The target is ThiS, the sulfur carrier protein from Pseudomonadota.

Target sequence: MSETLHVQLNGETRRLEPGATITALLEAERLAERRVAVEVNGEIVPRGRHAEHALRDGDKIEIVHALGGG

Starting binder, an antibody Fv numbered sequentially along its heavy (HC) and light (LC) chains: VH: QVQLVQSGAEVKKPGSSVKVSCKASGGNFIKYIFSWVRQAPGQGLEWMGGIQPIFGAANYAQKFQGRVTITADESTSTAYMELSSLRSEDTAVYYCARDGKDIFQRTPDEGVYLGIWGQGTTVTVSS VL: QSALTQPASVSASPGQSITISCTGTSSDVGLLKYVSWYQQHPGKAPKLLIFDVSKRASGVSHRFSGSKSGNTASLTISGLQAEDEADYYCASRSEKQWLVFGTGTKVTVL

Modelled complex:
């Protein structure tokens, strides 16, 4: 039985279920319908790979949105 | 070393368009915000607009809305600014500049600031 | 309209300190949340001095400092030197666009 994952999301600790993907994280953060870019441990993960990318304990995840304005 | 190299000087007639290029080297192009700034002779700096290449999303200063188009080509690490319907008052030096931080190192409310500048491109509009 | 207002010129003797103001209009009260300052020598591209109100860019002398109070940002140059003679611009975002430059200040070293 895998243990709960502890990751850093935008500098804050989050707990995730074992096997959580980037897609699952985005849904949990209510970002599934937003245009976002995701970086895991300094590497961009393209949108087409979010559903298959399984997160690992200790991952550093950065999520950003397009700048607003105008 | 991060460097922005712009295309050469242009002489244009009123009513035409100009497209200036800005090639970035020494950085991760897709992660940075790029801006275009102009300066007419003896005048101050004017921000024209900018782009987030990873999103293809641009923002334009109201003064230039409808005449300026800013684009980016990830494959060549090049940003572009095209200004249409040129008139004599568009004679200026046009600079590209890059934000000081990549988008993943910024907070959501952090402002844009121009950390790295190109050498400038002189555009002269004359009849 | 949304322009940041700076004095047109400021002058002082070597070794003195000067302060350049950058004031937003009342309609743009949040305009100076993150202000940056740029130095431009004649014929040259601008150079970043200060970002996020008070943080010096890499390699910038400690003689340059930034601050903000209310709707006014300030750039202070202490120990004025001949090489500081240049044009100076503040910049900040506005409600509708990612960046707006101030009107610019010519600094003359007497």
């Amino acid at each position: 039985m895998s243990e709960t994952l502890h990751v850093q999301l935008n500098g804050e600790t989050r707990r995730l279920e074992p096997g959580a993907t980037i897609t699952a994280l985005l849904e949990a953060e209510r970002l599934a319908e937003r245009r976002v870019a995701v970086e895991v441990n300094g590497e961009i993960v393209p949108r087409g790979r979010h559903a298959e990318h399984a997160l690992r304990d200790g991952d550093k995840i950065e999520i950003v949105h397009a700048l607003g304005g105008g | 070393q991060v460097q922005l190299v712009q295309s050469g000087a242009e002489v244009k007639k009123p009513g035409s368009s100009v497209k200036v290029s800005c090639k970035a080297s020494g950085g991760n192009f897709i992660k940075y915000i790029f801006s275009w700034v102009r300066q007419a002779p003896g005048q101050g700096l004017e921000w024209m607009g900018g782009i987030q290449p990873i999103f293809g999303a641009a923002n334009y200063a109201q003064k230039f809305q409808g005449r300026v188009t800013i684009t980016a080509d990830e494959s060549t690490s090049t940003a572009y600014m095209e200004l249409s319907s040129l008139r004599s008052e568009d004679t200026a030096v046009y600079y590209c500049a890059r934000d000081g931080k990549d988008i993943f190192q910024r907070t959501p409310d952090e402002g844009v600031y121009l950390g790295i500048w190109g050498q400038g491109t002189t555009v002269t509009v004359s009849s | 309209q949304s322009a940041l207002t700076q004095p047109a010129s400021v002058s002082a003797s070597p070794g003195q300190s000067i302060t350049i103001s950058c004031t937003g209009t009342s309609s743009d009260v949040g305009l100076l949340k993150y202000v940056s300052w740029y130095q431009q020598h004649p014929g040259k591209a601008p150079k970043l001095l200060i970002f996020d109100v008070s943080k010096r860019a890499s390699g910038v002398s400690h003689r340059f400092s930034g601050s903000k109070s209310g709707n006014t940002a300030s750039l202070t140059i202490s120990g004025l030197q001949a090489e500081d003679e240049a044009d100076y611009y503040c910049a900040s975002r506005s409600e509708k666009q990612w960046l707006v430059f101030g009107t610019g200040t010519k600094v003359t070293v007497l």

Structures and binding changes alike come from computational models that predict and score the interfaces; none of them is measured.

## Trial 1: HC N59E

The HC N59E variant probably binds about as strongly as the reference, which here is the starting design. Position 59 is in CDR-H2, at the rim of the interface. Asn59 only grazes Gly69 of ThiS, and Glu59 does little more, brushing Gly68 and Gly69. HC Ile54 also comes to rest against the target's Ile44. The new negative charge probably matters little because it meets only glycines, which offer no side chain to pair with. The reference stays as it is.

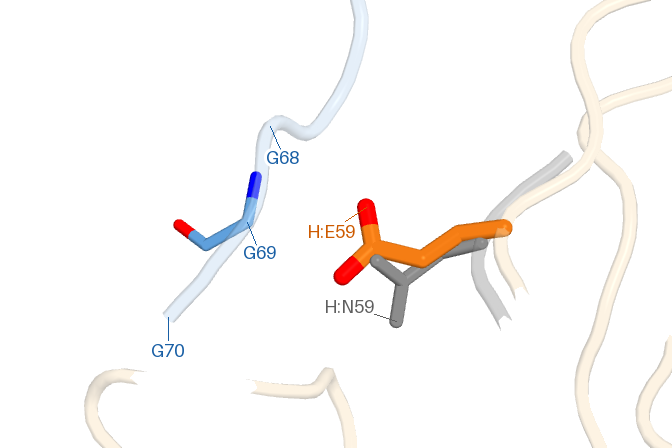
Close-up of HC N59E near Gly68, Gly69 and Gly70 of ThiS, with the old side chain in gray, the new one in orange and the target's residues in blue. Only one of the repeated predictions is pictured each time, with dashes for its possible hydrogen bonds; the text goes by what most predictions agree on, which may be fewer bonds.

## Trial 2: HC F55Y with LC K96Y

When HC F55Y and LC K96Y are modeled together, the complex with the target is predicted to be destabilized. In the reference, HC Phe55 of CDR-H2 lies against Arg35, Val36, Ala37, Val64, His65 and Ala66 of ThiS, while LC Lys96 of CDR-L3 lightly meets Gly69 and Gly70. The model does not place either tyrosine with confidence, so the new contacts cannot be read. Tyrosine's added hydroxyl may sit poorly on a largely nonpolar surface, but the pair cannot be separated, and neither swap can be blamed alone. The mutant is set aside.

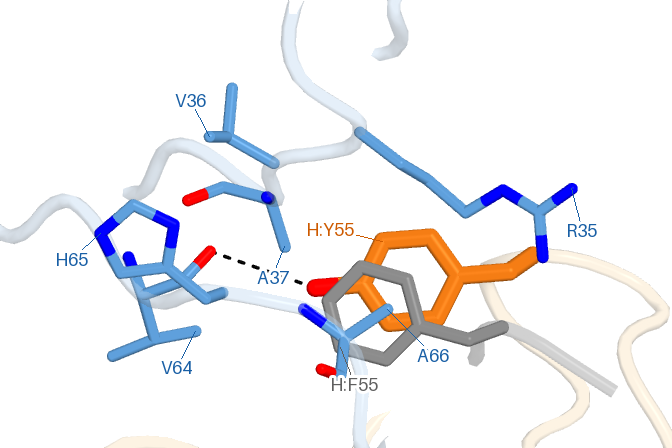
Close-up of HC F55Y with Arg35, Val36, Ala37, Val64, His65 and Ala66 of ThiS.

## Trial 3: HC I33P

For the HC I33P variant, the interface with the target is predicted to be worse. Ile33 sits in CDR-H1 and has only a light contact with Leu67 of ThiS. Pro33 has no reliably modeled position, so its contacts say little. Losing so slight a contact hardly accounts for the result; a likelier cause is proline's rigid ring, which restricts the loop's backbone. The reference keeps Ile33.

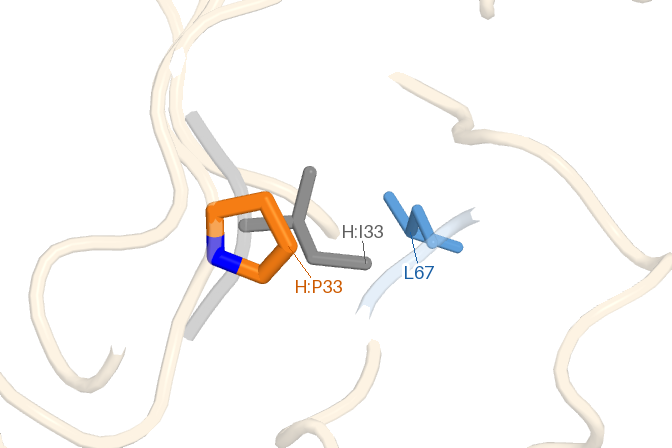
Close-up of HC I33P beside Leu67 of ThiS.

## Trial 4: HC F55L

According to the structural model, HC F55L leaves binding to the target about unaffected. Leu55 still covers Val36, Ala37, His65 and Ala66 of ThiS. It gives up Phe55's contacts with the side of Arg35 and with Val64, but its backbone now hydrogen-bonds to Arg35, and HC Ile54 reaches Ile44. Leucine is smaller than phenylalanine yet still greasy, which is probably why it serves here; an aromatic ring does not seem essential. The reference is unchanged.

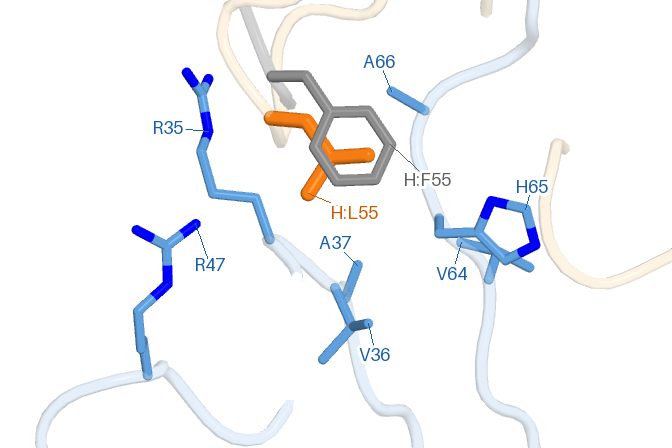
Close-up of HC F55L with Arg35, Val36, Ala37, Arg47, Val64, His65 and Ala66 of ThiS.

## Trial 5: HC A57L

The HC A57L variant probably binds about as strongly as the reference. Ala57, in CDR-H2, makes no lasting contact with ThiS. The longer Leu57 reaches across to Arg35 and lies along it. This is a real new contact in the model, but a nonpolar side chain against a charged residue is probably a modest gain at best. The swap is not carried forward.

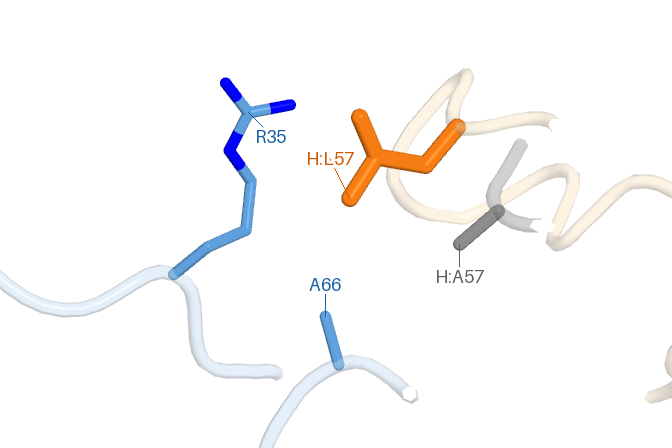
Close-up of HC A57L near Arg35 and Ala66 of ThiS.

## Trial 6: HC I33E with HC I103M

When HC I33E and HC I103M are modeled together, the complex with the target is predicted to be about as stable as before. In CDR-H1, Glu33 grazes Leu67 of ThiS just as Ile33 does. In CDR-H3, Met103 lies against Val64 as Ile103 does, one flexible nonpolar side chain standing in for another. With the contacts preserved, a similar result is unsurprising, though a joint test could hide two small opposing effects. Neither swap enters the reference.

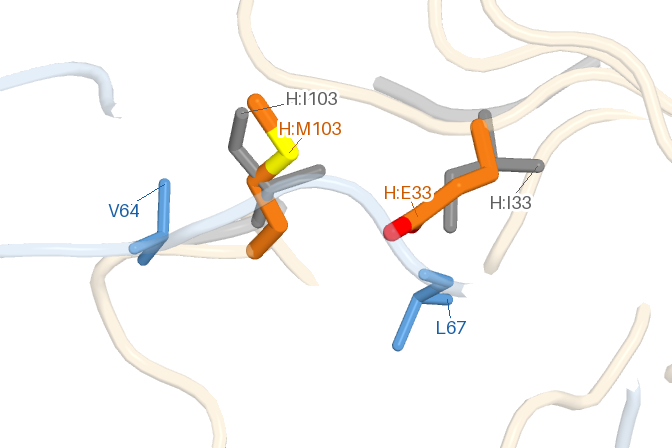
Close-up of HC I103M and HC I33E, with Val64 and Leu67 of ThiS.

## Trial 7: HC R106S

For the HC R106S variant, the interface with the target is predicted to be no different overall. Arg106, in CDR-H3, has only a slight contact with Leu67 of ThiS, and the much shorter Ser106 has no lasting one. HC Ile54 meanwhile settles against Ile44. In this pose the arginine's charge has no partner on the target, which probably explains why it can be removed at little cost. The reference retains Arg106.

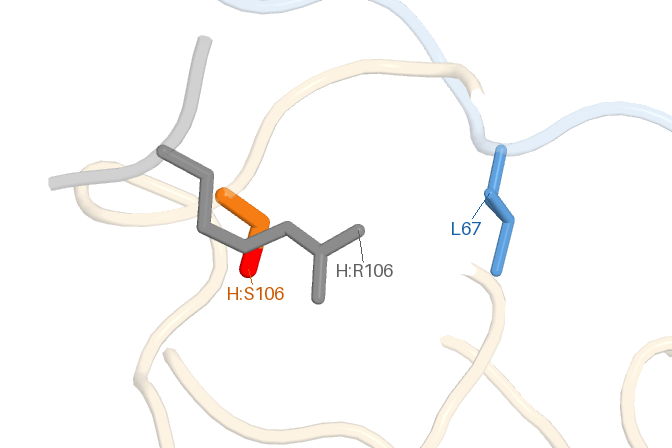
Close-up of HC R106S near Leu67 of ThiS.

## Trial 8: HC F55R

According to the structural model, HC F55R greatly decreases binding to the target. Phe55 covers a patch made of Arg35, Val36, Ala37, Val64, His65 and Ala66 of ThiS. Arg55 cannot be placed there with confidence, so no replacement contacts can be described. The likely reason is charge: a positive side chain is poorly suited to a mostly nonpolar patch that already includes the target's own Arg35. The mutant is dropped.

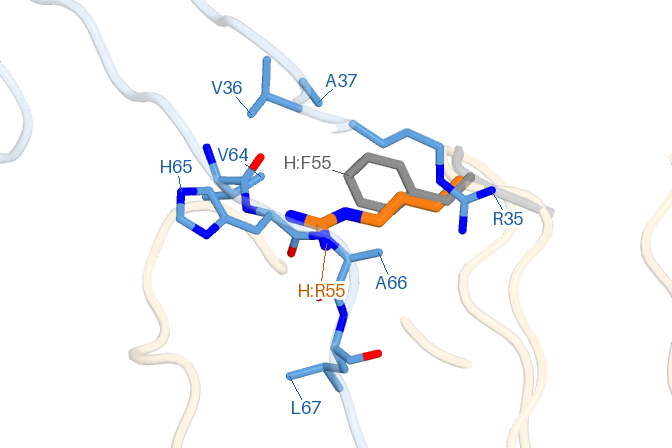
Close-up of HC F55R with Arg35, Val36, Ala37, Val64, His65, Ala66 and Leu67 of ThiS.

## Trial 9: HC F55P

The HC F55P variant probably binds about as strongly as the reference. Pro55 keeps contact with Arg35, Val36, His65 and Ala66 of ThiS but loses Ala37 and Val64. Around it, HC Ile30 and HC Ile54 move against Ile44, and the backbone of HC Gly56 hydrogen-bonds to Arg35, while HC Gln52 leaves Leu67. Proline, like leucine, is smaller than phenylalanine but still nonpolar, and that shared character probably lets both stand in for it. Phe55 remains in the reference.

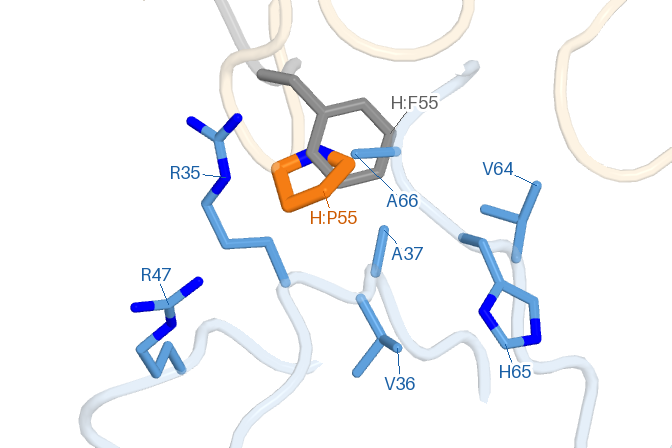
Close-up of HC F55P with Arg35, Val36, Ala37, Arg47, Val64, His65 and Ala66 of ThiS.

## Trial 10: HC Q105P

When HC Q105P is modeled, the complex with the target is predicted to be stabilized. Gln105, in CDR-H3, makes no lasting contact with ThiS. Pro105 lies against Leu67 and shares a backbone-to-backbone hydrogen bond with His65. Nearby, the side chains of HC Gln52 and HC Arg106 hydrogen-bond to the backbones of His65 and Asn10, and HC Ile54 meets Ile44. In exchange, HC Lys31 loses its hydrogen bond to Gly42 and its contact with Ile44, and Gln52 leaves Ala66. A nonpolar side chain probably suits Leu67 better than a polar one. Q105P is carried forward, and this mutant becomes the reference.

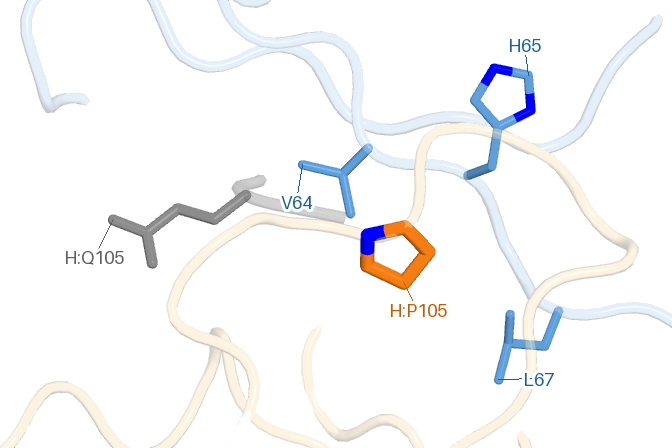
Close-up of HC Q105P with Val64, His65 and Leu67 of ThiS.

## Trial 11: LC G30R

For the LC G30R variant, the interface with the target is predicted to be about as good as the new reference's. Gly30, in CDR-L1, does not touch ThiS in any lasting way. Arg30 extends to Gly70, resting against it and hydrogen-bonding to its backbone, and LC Arg93 gains a hydrogen bond to the backbone of Gly69. These additions bring no predicted benefit, perhaps because the arginine's charge finds no opposite charge among the glycines. The reference stands.

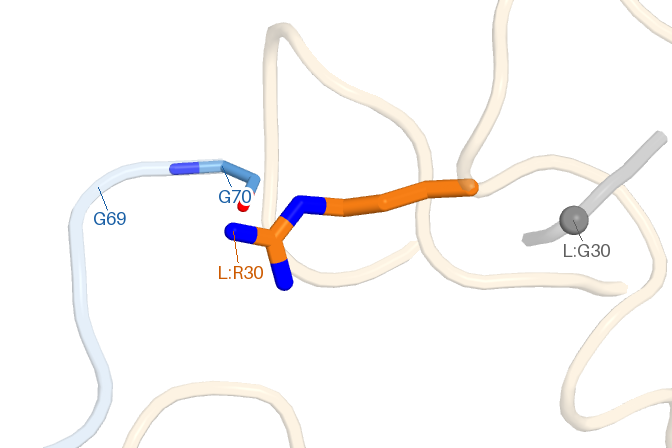
Close-up of LC G30R near Gly69 and Gly70 of ThiS.

## Trial 12: HC N59R

According to the structural model, HC N59R leaves binding to the target about unaffected. Asn59 merely brushes Gly69 and Gly70 of ThiS. Arg59 hydrogen-bonds to the backbone of Leu67, but it also comes close to Arg35, which carries the same charge. HC Gln52 gains contact with Ala66 and Leu67, and HC Ile54 with Val64. The repulsion between the two arginines may offset what is gained. The reference keeps Asn59.

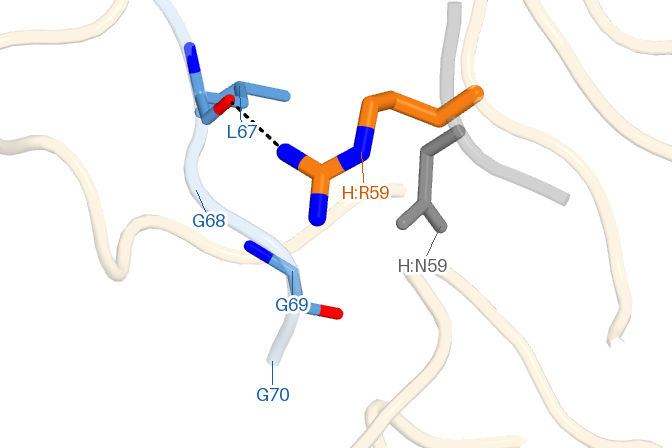
Close-up of HC N59R near Leu67, Gly68, Gly69 and Gly70 of ThiS.

## Trial 13: HC T107S

The HC T107S variant is predicted to bind more strongly than the reference. Thr107, in CDR-H3, touches His65 and Leu67 of ThiS only lightly, and Ser107 does the same. The one notable change nearby is a loss: the backbone of HC Arg106 no longer hydrogen-bonds to His65. The contacts therefore do not explain the predicted gain. Serine is slightly smaller than threonine and equally able to hydrogen-bond, but how that helps is unclear. T107S joins Q105P in the reference.

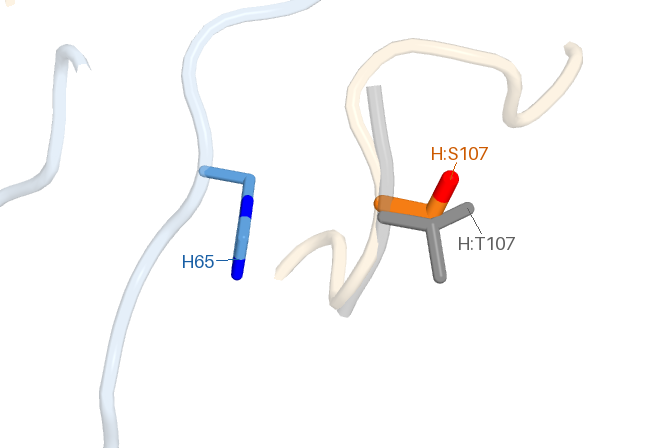
Close-up of HC T107S beside His65 of ThiS.

## Trial 14: HC I54V with HC F104V

When HC I54V and HC F104V are modeled together, the complex with the target is predicted to be stabilized. In CDR-H2, Val54 keeps Ala37 and Ile44 of ThiS but gives up Val64. In CDR-H3, Val104 keeps Val64 but leaves Glu39 and Glu62, which Phe104 had touched. Those acids find other partners: HC Asn28 hydrogen-bonds to Glu39, and HC Lys31 forms a salt bridge with Glu62, replacing one from HC Arg106. HC Gln52 also meets Ala66. Trimming nonpolar bulk may leave the acids freer to meet polar and charged groups, but the two swaps are not tested apart. Both enter the reference.

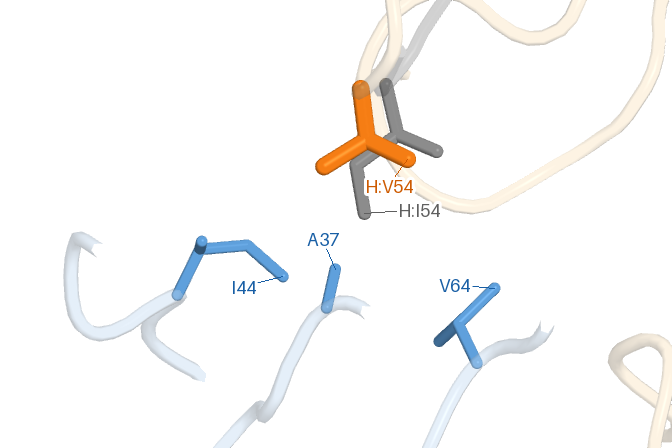
Close-up of HC I54V with Ala37, Ile44 and Val64 of ThiS.

## Trial 15: HC N28T with HC A57I

For the variant carrying HC N28T and HC A57I, the interface with the target is predicted to be about as good as the reference's. Thr28, in CDR-H1, keeps the hydrogen bond to Glu39 of ThiS and adds one to the backbone of Gly42. Ile57 lightly touches Arg35, Ala66 and Leu67, where Ala57 grazes only Arg35. HC Val104 gains Glu62, but HC Gln52 loses Ala66 and Leu67. Gains and losses may roughly cancel. Neither swap is kept.

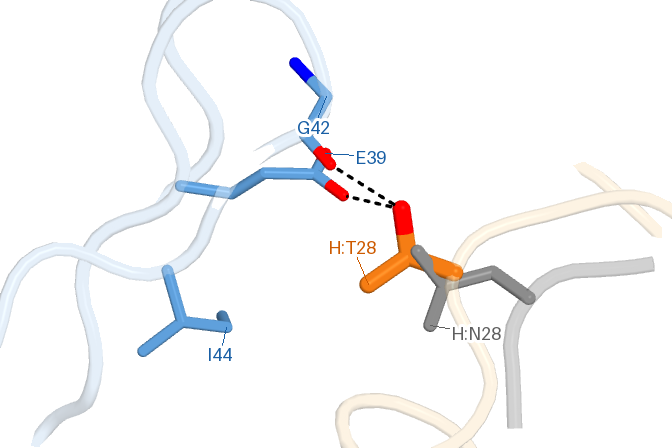
Close-up of HC N28T with Glu39, Gly42 and Ile44 of ThiS.

## Trial 16: HC A57I with LC G30R

According to the structural model, HC A57I and LC G30R together leave binding to the target about unaffected. Ile57 now rests against Ala66 of ThiS, and LC Arg30 just reaches Gly69. As in the previous mutant, HC Gln52 gives up Ala66 and Leu67, and here HC Asp102 also ends up near Glu62, a pairing of like charges. The bulkier Ile57 may simply take over surface that Gln52 had covered. The reference is unchanged.

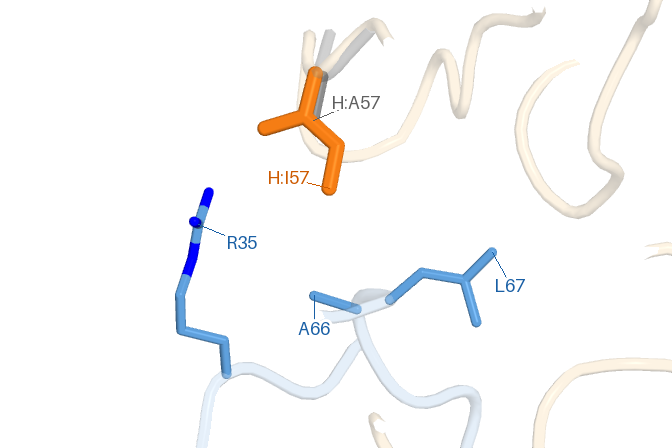
Close-up of HC A57I with Arg35, Ala66 and Leu67 of ThiS.

## Trial 17: LC Q97S

The LC Q97S variant probably binds about as strongly as the reference. Gln97, in CDR-L3, has a marginal contact with Gly70 of ThiS, and the shorter Ser97 has none that lasts. So little is at stake at this position that a small polar residue probably does as well as a larger one. The swap is not adopted.

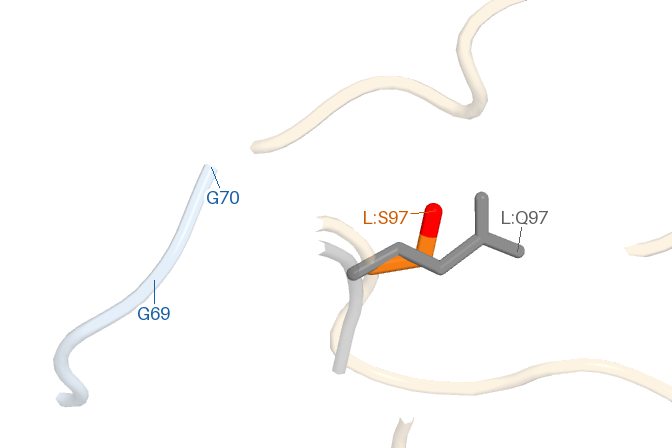
Close-up of LC Q97S near Gly69 and Gly70 of ThiS.

## The final design

The best design is the reference from trial 14, which carries HC I54V, F104V, Q105P and T107S. It is predicted to bind far better than the starting design, with moderate confidence in its modeled interface.

Final sequence: VH: QVQLVQSGAEVKKPGSSVKVSCKASGGNFIKYIFSWVRQAPGQGLEWMGGIQPVFGAANYAQKFQGRVTITADESTSTAYMELSSLRSEDTAVYYCARDGKDIVPRSPDEGVYLGIWGQGTTVTVSS VL: QSALTQPASVSASPGQSITISCTGTSSDVGLLKYVSWYQQHPGKAPKLLIFDVSKRASGVSHRFSGSKSGNTASLTISGLQAEDEADYYCASRSEKQWLVFGTGTKVTVL

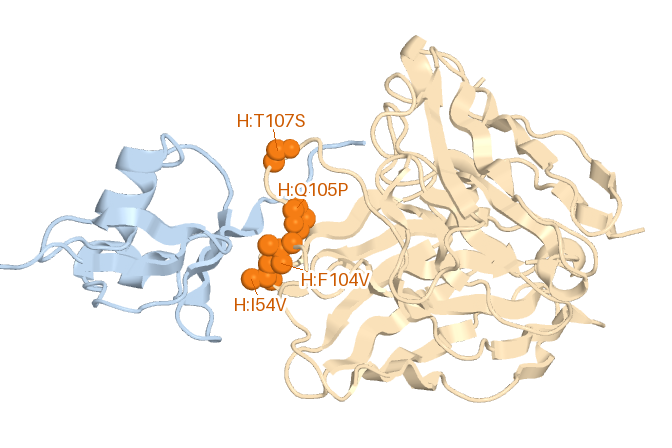
The whole final complex, with ThiS in pale blue, the binder in pale orange and the side chains that differ from the start as orange spheres.

## What ThiS wants from a binder

The predictions favor a nonpolar side chain at HC position 55, facing Val36, His65 and Ala66 of ThiS. Phenylalanine, leucine and proline score about alike there, so an aromatic ring is not required. Arginine is strongly disfavored, and tyrosine is doubtful, since it was tried only alongside LC K96Y.

Beside this patch, compact valines at HC 54 and 104 are favored as a pair, meeting Ala37, Ile44 and Val64. Proline at HC 105 is the single swap whose predicted gain the contacts best explain, lying along His65 and Leu67. Serine at HC 107 is also favored, for reasons the contacts leave open.

The acids Glu39 and Glu62 call for a positive or hydrogen-bonding partner. In the final model HC Lys31 bridges both, and HC Asn28 bonds to Glu39; threonine at 28 keeps that bond. At the glycine-rich tail, LC Trp98 and LC Arg93 both hydrogen-bond to the backbone of Gly68. Lys31, Trp98 and Arg93 were never varied, so their importance is inferred from contacts alone.

Proline at HC 33 is best avoided, whereas glutamate there appears tolerated, at least alongside I103M. Swaps at HC 57 and 59 and at LC 30 and 97 bring no predicted gain, even where they add contacts. The predictions reward side chains that suit the central surface more than extra reach at its edges.